Interviewer: The target is the ribonuclease P protein component from Chloroflexota.

Target sequence: MERKKRLNRTTDIQRVRQKGKSFPHPLLVLIVLSGEDQPECQIGVIATKSIGGAVERNRAKRLIRVSVDEVINTIRPDVKALIIARKPIVQADVSEVSAALHLMIHKAKICI

Starting minibinder: MSEREKLLLEAMSAYIIIMMILEERGLDSEARELERAESGNKINIEAQVKAVRELYDKFKGDEEIRKYMEKFLELAEKLQ

In silico complex, binder last:
């Protein structure tokens, strides 16, 4: 995932969490804030310690980032989003995570 | 998807956001209390409600955590 498209500032994460709309799925939660004045979309990926140890959390983040890379050019540039891994993702493969993300992105109506 | 499944996913969304905020603030012990209530990969609403209620008084002065705790508890009540 491109560095310039990463949502990593604490204040931006807090604002998306506080003002964004949530789209839950069994594998992940997508939180979306639209109408942002920015040159390109910004996506943050979060795995809490409830996912498991560092190996499980890093794998979950990698699966999500690979799935985001597949669709990131279809996401409107005015979007800030958070993708929060849920515990069942530990048992998922990349195709299942990609399908979950495609479904949530369409449900959130954030495609170009 | 059924109304119960939608409520359950929304409740779990609020629950993981509480854990995320606690971890962000370095409150790992409290986040672990919520994690233990999840019983592995399964949702355990009764244990999760108990765990959130036990932490509520500590965090009710924190507007952001309180908001998600109250949202979780309201959704969980509809599931019972």
């Amino acid at each position: 995932m491109e560095r310039k498209k990463r949502l990593n500032r604490t204040t931006d994460i807090q604002r998306v969490r506080q003002k964004g709309k949530s789209f839950p799925h069994p594998l992940l939660v997508l939180i979306v804030l639209s109408g942002e004045d920015q040159p390109e979309c910004q996506i943050g990926v979060i795995a809490t310690k409830s996912i498991g140890g560092a190996v499980e959390r890093n794998r979950a983040k990698r699966l999500i980032r690979v799935s985001v890379d597949e669709v990131i050019n279809t996401i409107r540039p005015d979007v800030k989003a958070l993708i929060i891994a849920r515990k069942p993702i530990v048992q998922a493969d990349v195709s299942e995570v990609s399908a979950a993300l495609h479904l949530m992105i369409h449900k959130a109506k954030i495609c170009i | 998807m059924s109304e119960r499944e939608k409520l359950l996913l929304e409740a779990m969304s609020a629950y993981i956001i509480i854990m995320m905020i606690l971890e962000e603030r370095g409150l790992d012990s409290e986040a672990r209390e919520l994690e233990r209530a999840e019983s592995g990969n399964k949702i355990n609403i009764e244990a999760q409600v108990k765990a959130v209620r036990e932490l509520y008084d500590k965090f009710k002065g924190d507007e952001e955590i309180r908001k998600y705790m109250e949202k979780f508890l309201e959704l969980a009540e509809k599931l019972q």

Every structure and outcome here comes from computation, and none is measured.

Would M12->S + E35->I, in the binder's first and second helices, count as affinity maturation?

Designer: Yes, predicted affinity improves, and this becomes the working design. Binder M12 only grazes target R86, whereas serine hydrogen-bonds to it. Binder I35 keeps the glutamate's contact with target S50 and adds K49. Elsewhere, binder E38 gains a hydrogen bond to target S50, and binder M20 leaves target T48. Either substitution could be responsible.

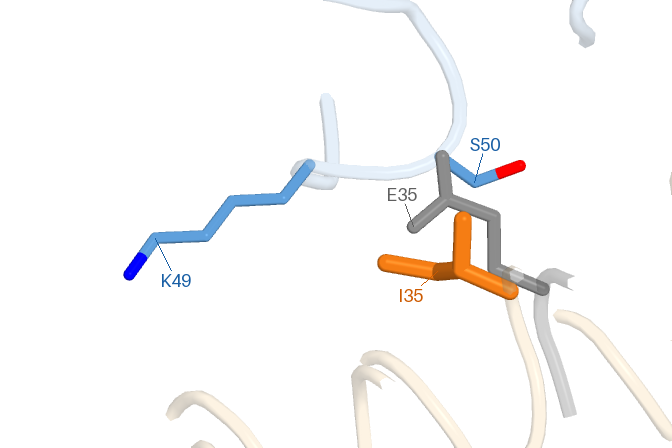
E35->I beside target K49 and S50, with the old side chain gray, the new one orange and target residues blue. Each close-up shows one of several predicted models, with close polar atoms joined by dashes; the text counts only contacts that most of the models share.

Interviewer: True or false: L9->D + E64->Q, in helices 1 and 4, would outperform the working design.

Designer: False, it is predicted to do far worse. Binder L9 lies against target P24, H25 and P26. Aspartate keeps only P24, though it forms a salt bridge with target R86. Binder Q64 trades the salt bridge to target R17 for a hydrogen bond and loses target Q18. The new charge pair apparently cannot repay those losses.

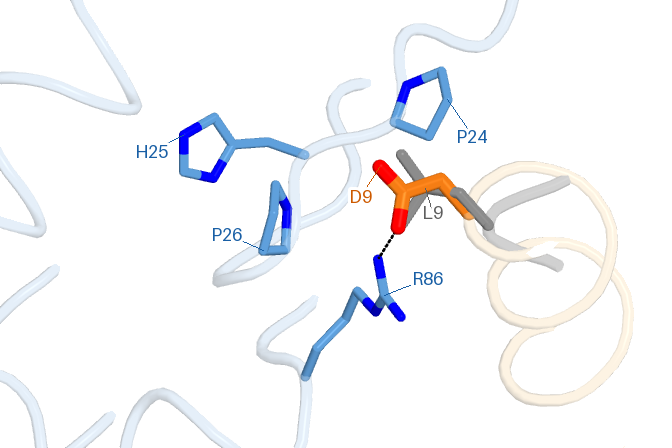
L9->D with target P24, H25, P26 and R86.

Interviewer: Does M20->K + E64->K strengthen the binder's hold?

Designer: No, predicted binding is much weaker. Binder M20, in helix 1, rests on target R17, I46 and I84, and binder E64 pairs with that same arginine. The mutant cannot be placed reliably, so its contacts are unknown, but two lysines near an arginine plausibly bring repulsion.

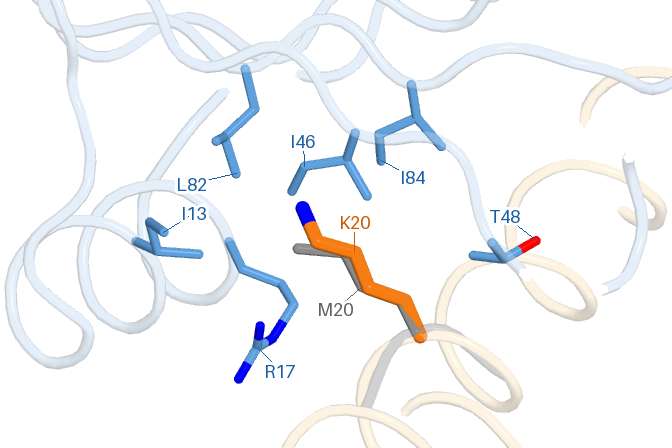
M20->K laid onto the earlier design's pose, near target R17, I46, T48 and I84.

Interviewer: Is L9->P + I16->V, both in helix 1, an improvement?

Designer: No, a large predicted regression. Proline retains target P24 but loses H25 and P26, while the shorter valine retains target I84 but loses R86. Both cover less of the target, and proline, lacking a backbone NH, may also disturb the helix.

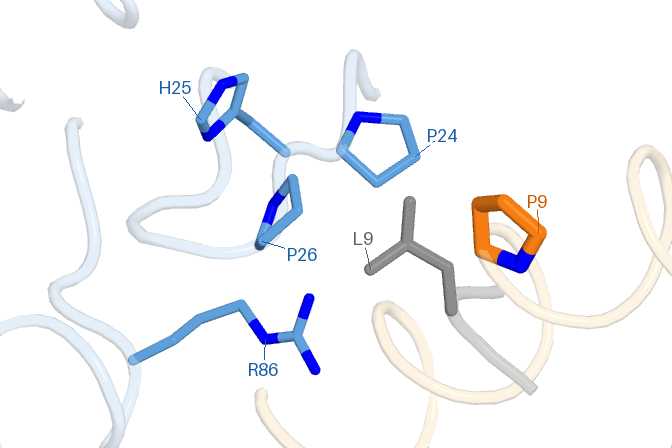
L9->P with target P24, H25, P26 and R86.

Interviewer: Would S13->D + M19->A, along the same helix, mature affinity?

Designer: No, computed affinity erodes sharply. Binder S13 just brushes target P24, V29 and R86, whereas aspartate presses against the first two, probably a poor setting for a charge. Alanine gives up the methionine's contact with target S50, and binder E38 loses its hydrogen bond there too.

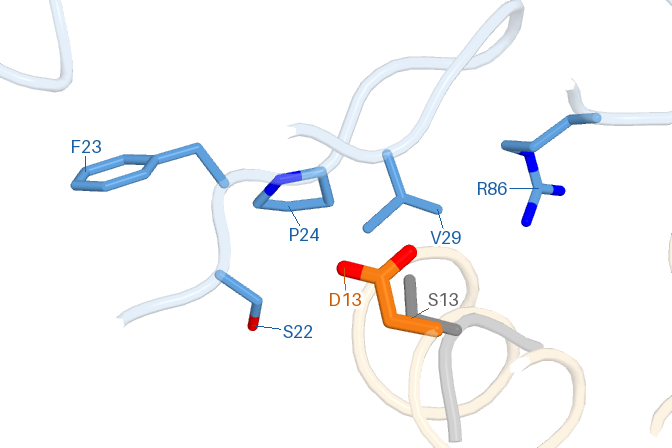
S13->D among target S22, F23, P24, V29 and R86.

Interviewer: True or false: M19->Q + E24->Y would beat the working design.

Designer: False, it is expected to fall far short. Binder Q19 replaces packing against target S50 with a hydrogen bond, while binder E38 loses its own bond to that serine. Tyrosine reaches target I13 but gives up the salt bridge to target R17, which also loses contact with binder I17. Loosening the hold on that arginine is a likely cost.

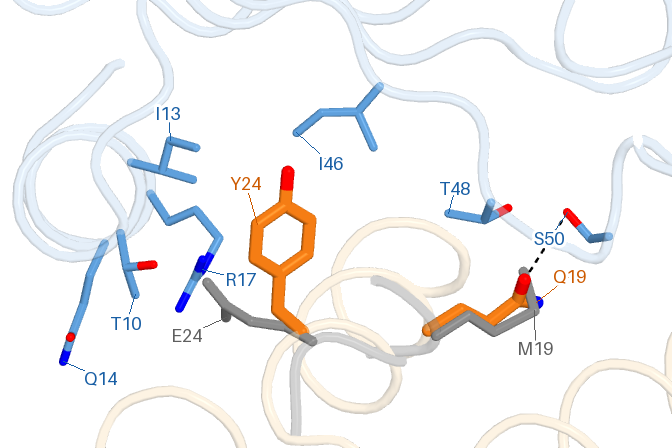
E24->Y and M19->Q with target I13, Q14, R17 and S50.

Interviewer: Does I21->E + Y68->E, in helices 1 and 4, strengthen binding?

Designer: No, modelled binding weakens greatly. Binder E21 still lies against target R17 and even adds a salt bridge. But binder E68 loses the tyrosine's packing against that arginine and the hydrogen bond to its backbone. Binder I17 also leaves the arginine, and binder K67 releases the backbone of target Q18. Extra negative charge seems no substitute for that fit.

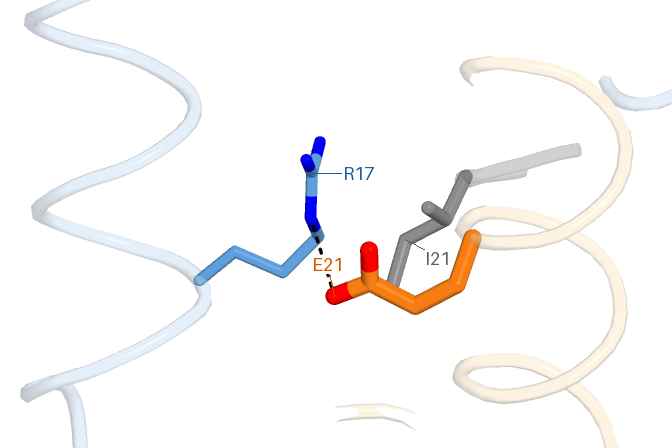
I21->E beside target R17.

Interviewer: Does E23->Q + E24->M, late in helix 1, represent an improvement?

Designer: No, the prediction is a steep regression. Glutamine preserves the contacts with target T48 and K49, including the hydrogen bond to the lysine's backbone. Methionine swaps the salt bridge with target R17 for contact with target I13, and binder I17 and Y68 stop packing against the arginine. This echoes E24->Y and suggests that the acid at 24 matters, though neither mutant isolates it.

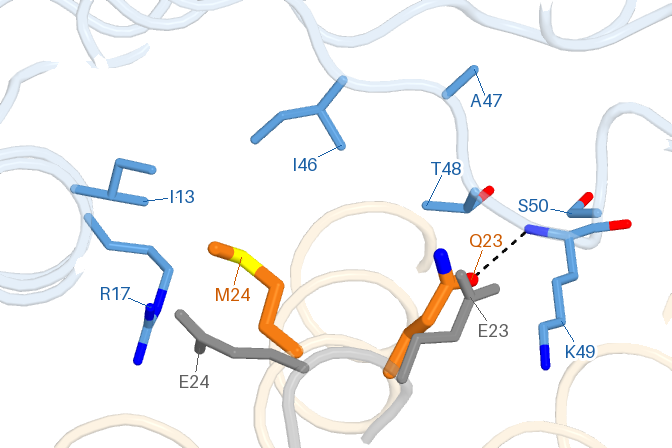
E23->Q and E24->M with target I13, R17, T48 and K49.

Interviewer: Would E23->Y + E64->T be an affinity-maturing change?

Designer: No, predicted affinity drops a long way. The mutant replaces one glutamate that holds target T48 and K49 and another that holds target R17 and Q18. No dependable arrangement of the complex emerges, so what the new side chains do is unknown.

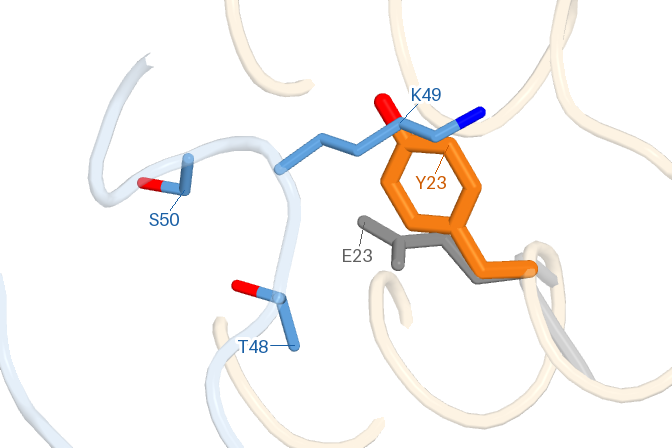
E23->Y laid onto the earlier design's pose, beside target T48, K49 and S50.

Interviewer: True or false: L9->F + I21->S would bind better than the working design.

Designer: False, it is computed to bind far less well. Phenylalanine touches only target P26, where leucine spans P24 through P26. Serine exchanges the isoleucine's packing against target R17 for a hydrogen bond. Shape may matter at 9 as well as hydrophobicity, although the serine could also explain the drop.

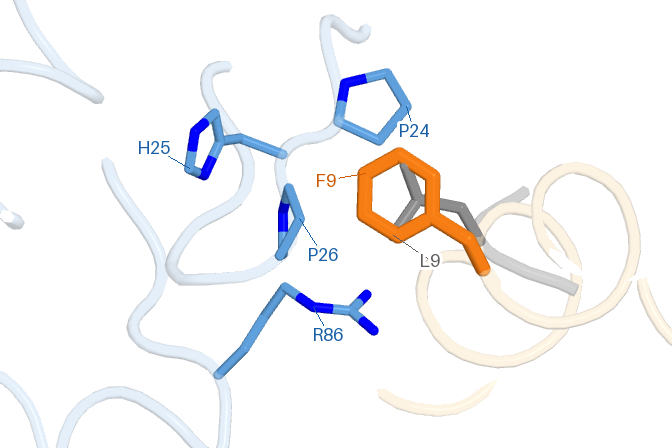
L9->F with target P24, H25, P26 and R86.

Interviewer: Does S12->W + M20->L tighten the hold on the target?

Designer: No, predicted binding gets weaker. Tryptophan lies against target R86 but forfeits the serine's hydrogen bond. Leucine keeps target I46 and picks up T48 while losing R17 and I84, and binder Y68 stops packing against target R17. The cost could arise at either site.

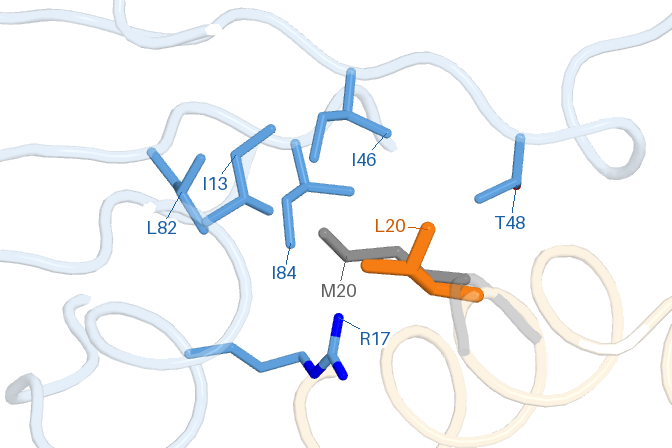
M20->L among target R17, I46, T48 and I84.

Interviewer: Is S13->A + M19->L an improvement?

Designer: No, binding is predicted to be about the same, so the working design stays. Alanine settles against target V29, which the serine only skims, while leucine reduces the methionine's packing against target S50 to a light touch there and at T48. Both may be tolerated, or a small gain may cancel a small loss.

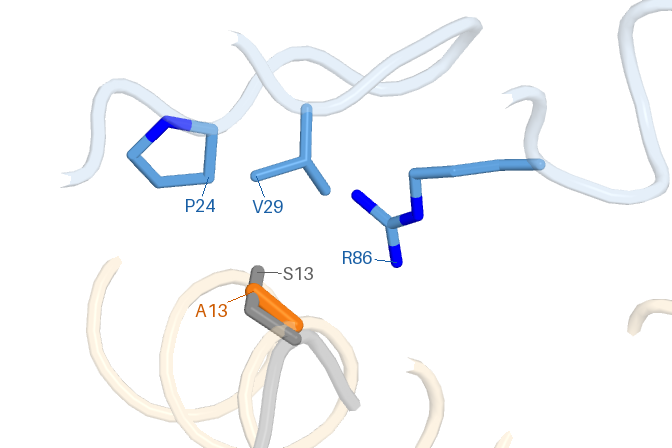
S13->A with target P24, V29 and R86.

Interviewer: Would L9->R + S13->I, one turn apart in helix 1, mature affinity?

Designer: No, computed affinity falls steeply. Arginine keeps target P24 but loses the leucine's contacts with H25 and P26, and it brings a positive charge near target R86. Isoleucine presses on target S22 and P24 in place of the serine's light contacts. Elsewhere, binder S12 loses its hydrogen bond to target R86, binder E38 loses its bond to target S50, and binder E64 stops packing against target Q18. Repulsion at 9 or extra bulk at 13 may be shifting the binder.

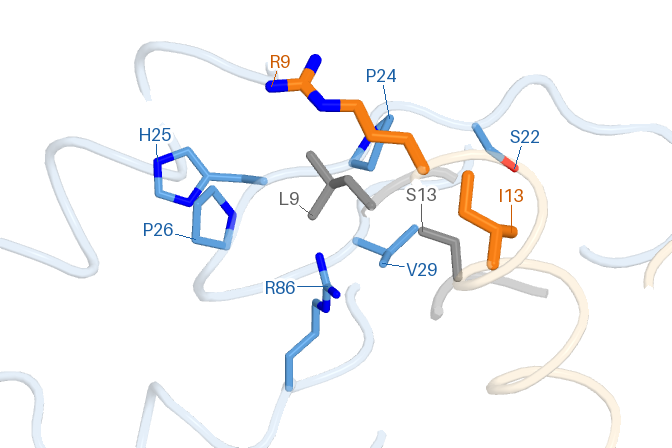
L9->R and S13->I with target S22, P24, H25, P26, V29 and R86.

Interviewer: True or false: M20->S + E38->M, in helices 1 and 2, would outperform the working design.

Designer: True, it is predicted to bind better, and both substitutions join the working design. The local contacts do not explain it: serine only grazes target R17, I46 and I84, where methionine is in firm contact, and binder M38 loses the hydrogen bond to target S50. The gains appear in helix 4, where binder E63 hydrogen-bonds to target Q18, binder E64 meets target Q14, and binder K67 bonds to the backbone of target R17. Perhaps a smaller residue at 20 lets the binder settle differently, though the change at 38 could contribute too.

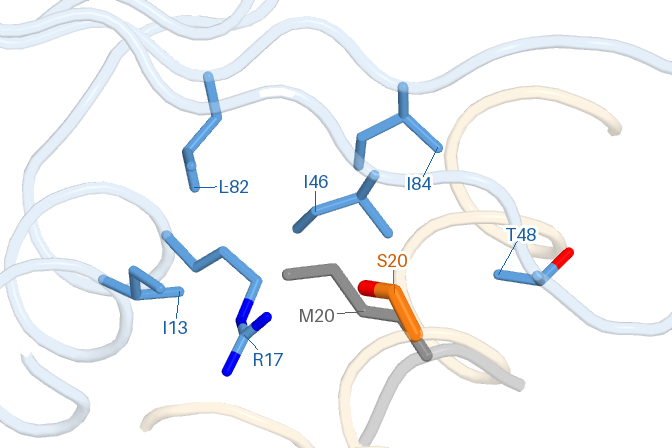
M20->S among target R17, I46, T48 and I84.

Interviewer: Does K6->Q + S13->A, both in helix 1, strengthen binding?

Designer: No, modelled binding stays roughly where it is, and neither substitution is kept. Binder K6 has no lasting contact with the target, and glutamine only brushes target P24. In the current working design, binder S13 rests on target V29 and hydrogen-bonds to target R86. Alanine keeps the packing but has no hydroxyl for the bond, and binder E64 also stops packing against target Q18. Alanine at 13 again appears tolerable, which suggests that small size counts for more than the hydroxyl.

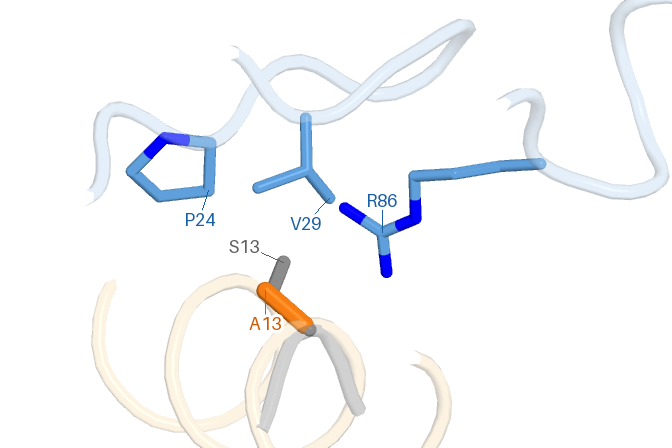
S13->A beside target P24, V29 and R86.

Interviewer: Does N41->E + E70->D represent an improvement?

Designer: No, predicted binding is neither better nor worse, so the working design is unchanged. Binder position 41 sits in a loop and position 70 in helix 4, and neither keeps in contact with the target before or after substitution. That is probably why adding a charge at one and shortening an acid at the other makes so little difference.

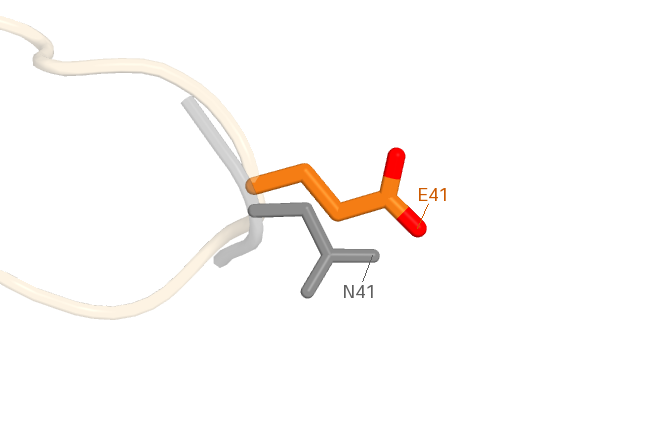
N41->E, with no target residue close enough to be drawn.

Interviewer: Would I17->N + Y68->Q, in helices 1 and 4, count as affinity maturation?

Designer: No, predicted affinity erodes severely. Binder I17 lies against target R17 and I31, while binder Y68 rests on the same arginine and hydrogen-bonds to its backbone. The mutant's position on the target is too uncertain for new contacts to be read. Replacing a branched hydrocarbon and an aromatic ring with polar amides plausibly removes the surface that cradles the arginine.

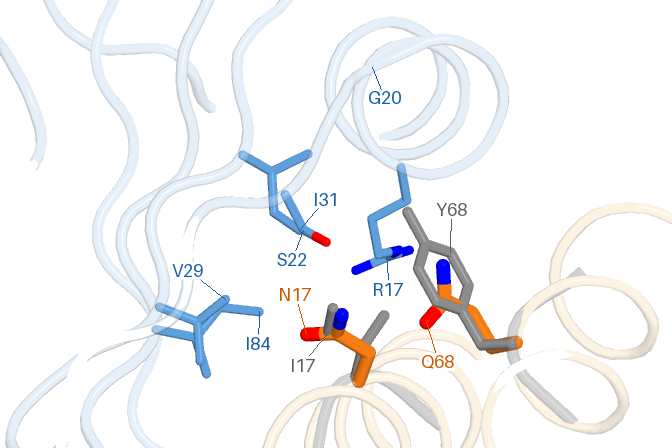
I17->N and Y68->Q laid onto the earlier design's pose, near target R17, G20, S22 and I31.

Interviewer: Which design comes out best overall?

Designer: The one carrying M12->S + E35->I and M20->S + E38->M. It is predicted to bind far better than the starting minibinder, and its interface is modelled with confidence.

Final sequence: MSEREKLLLEASSAYIIIMSILEERGLDSEARELIRAMSGNKINIEAQVKAVRELYDKFKGDEEIRKYMEKFLELAEKLQ

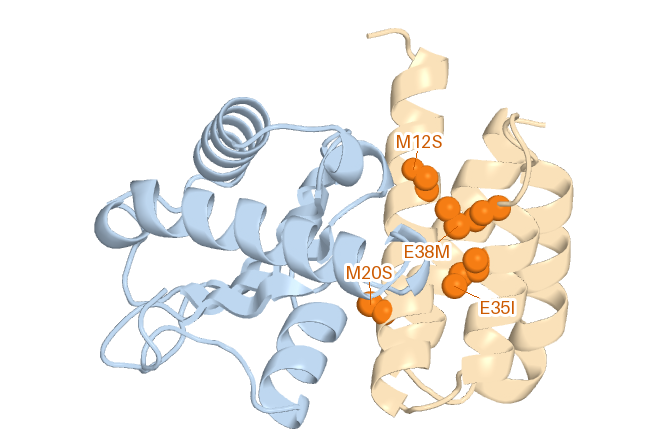
The whole final complex, with the target pale blue, the binder pale orange and the side chains that differ from the start as orange spheres.

Interviewer: What does this target want from a binder?

Designer: The predictions favor surrounding target R17 with both charge and packing. Glutamates at binder positions 24 and 64 supply salt bridges, while isoleucines at 17 and 21 and a tyrosine at 68 lie against the arginine. Helix 4 extends that hold through hydrogen bonds, from binder E63 to target Q18, from binder K67 to the nearby target backbone, and from binder K71 to target S22.

Along helix 1, they favor leucine at 9 across target P24 through P26, serine at 12 for a hydrogen bond to target R86, a small serine or alanine at 13 beside target V29, and isoleucine at 16 against target I84 and R86. Binder M19, E23 and I35 cover target T48 through S50. Position 20 need not be large or hydrophobic, at least when serine there is paired with methionine at 38.

The predictions argue against removing the acids at 24 or 64, putting lysines near target R17, making the binder's isoleucines at 17 or 21 polar, replacing its L9 or Y68, and adding charge or bulk at 13. Because the substitutions come in pairs, each of these preferences is an inference. Across the mutants, a new salt bridge or hydrogen bond often fails to rescue predicted binding when the close fit around target R17 or the target's two prolines, P24 and P26, is lost.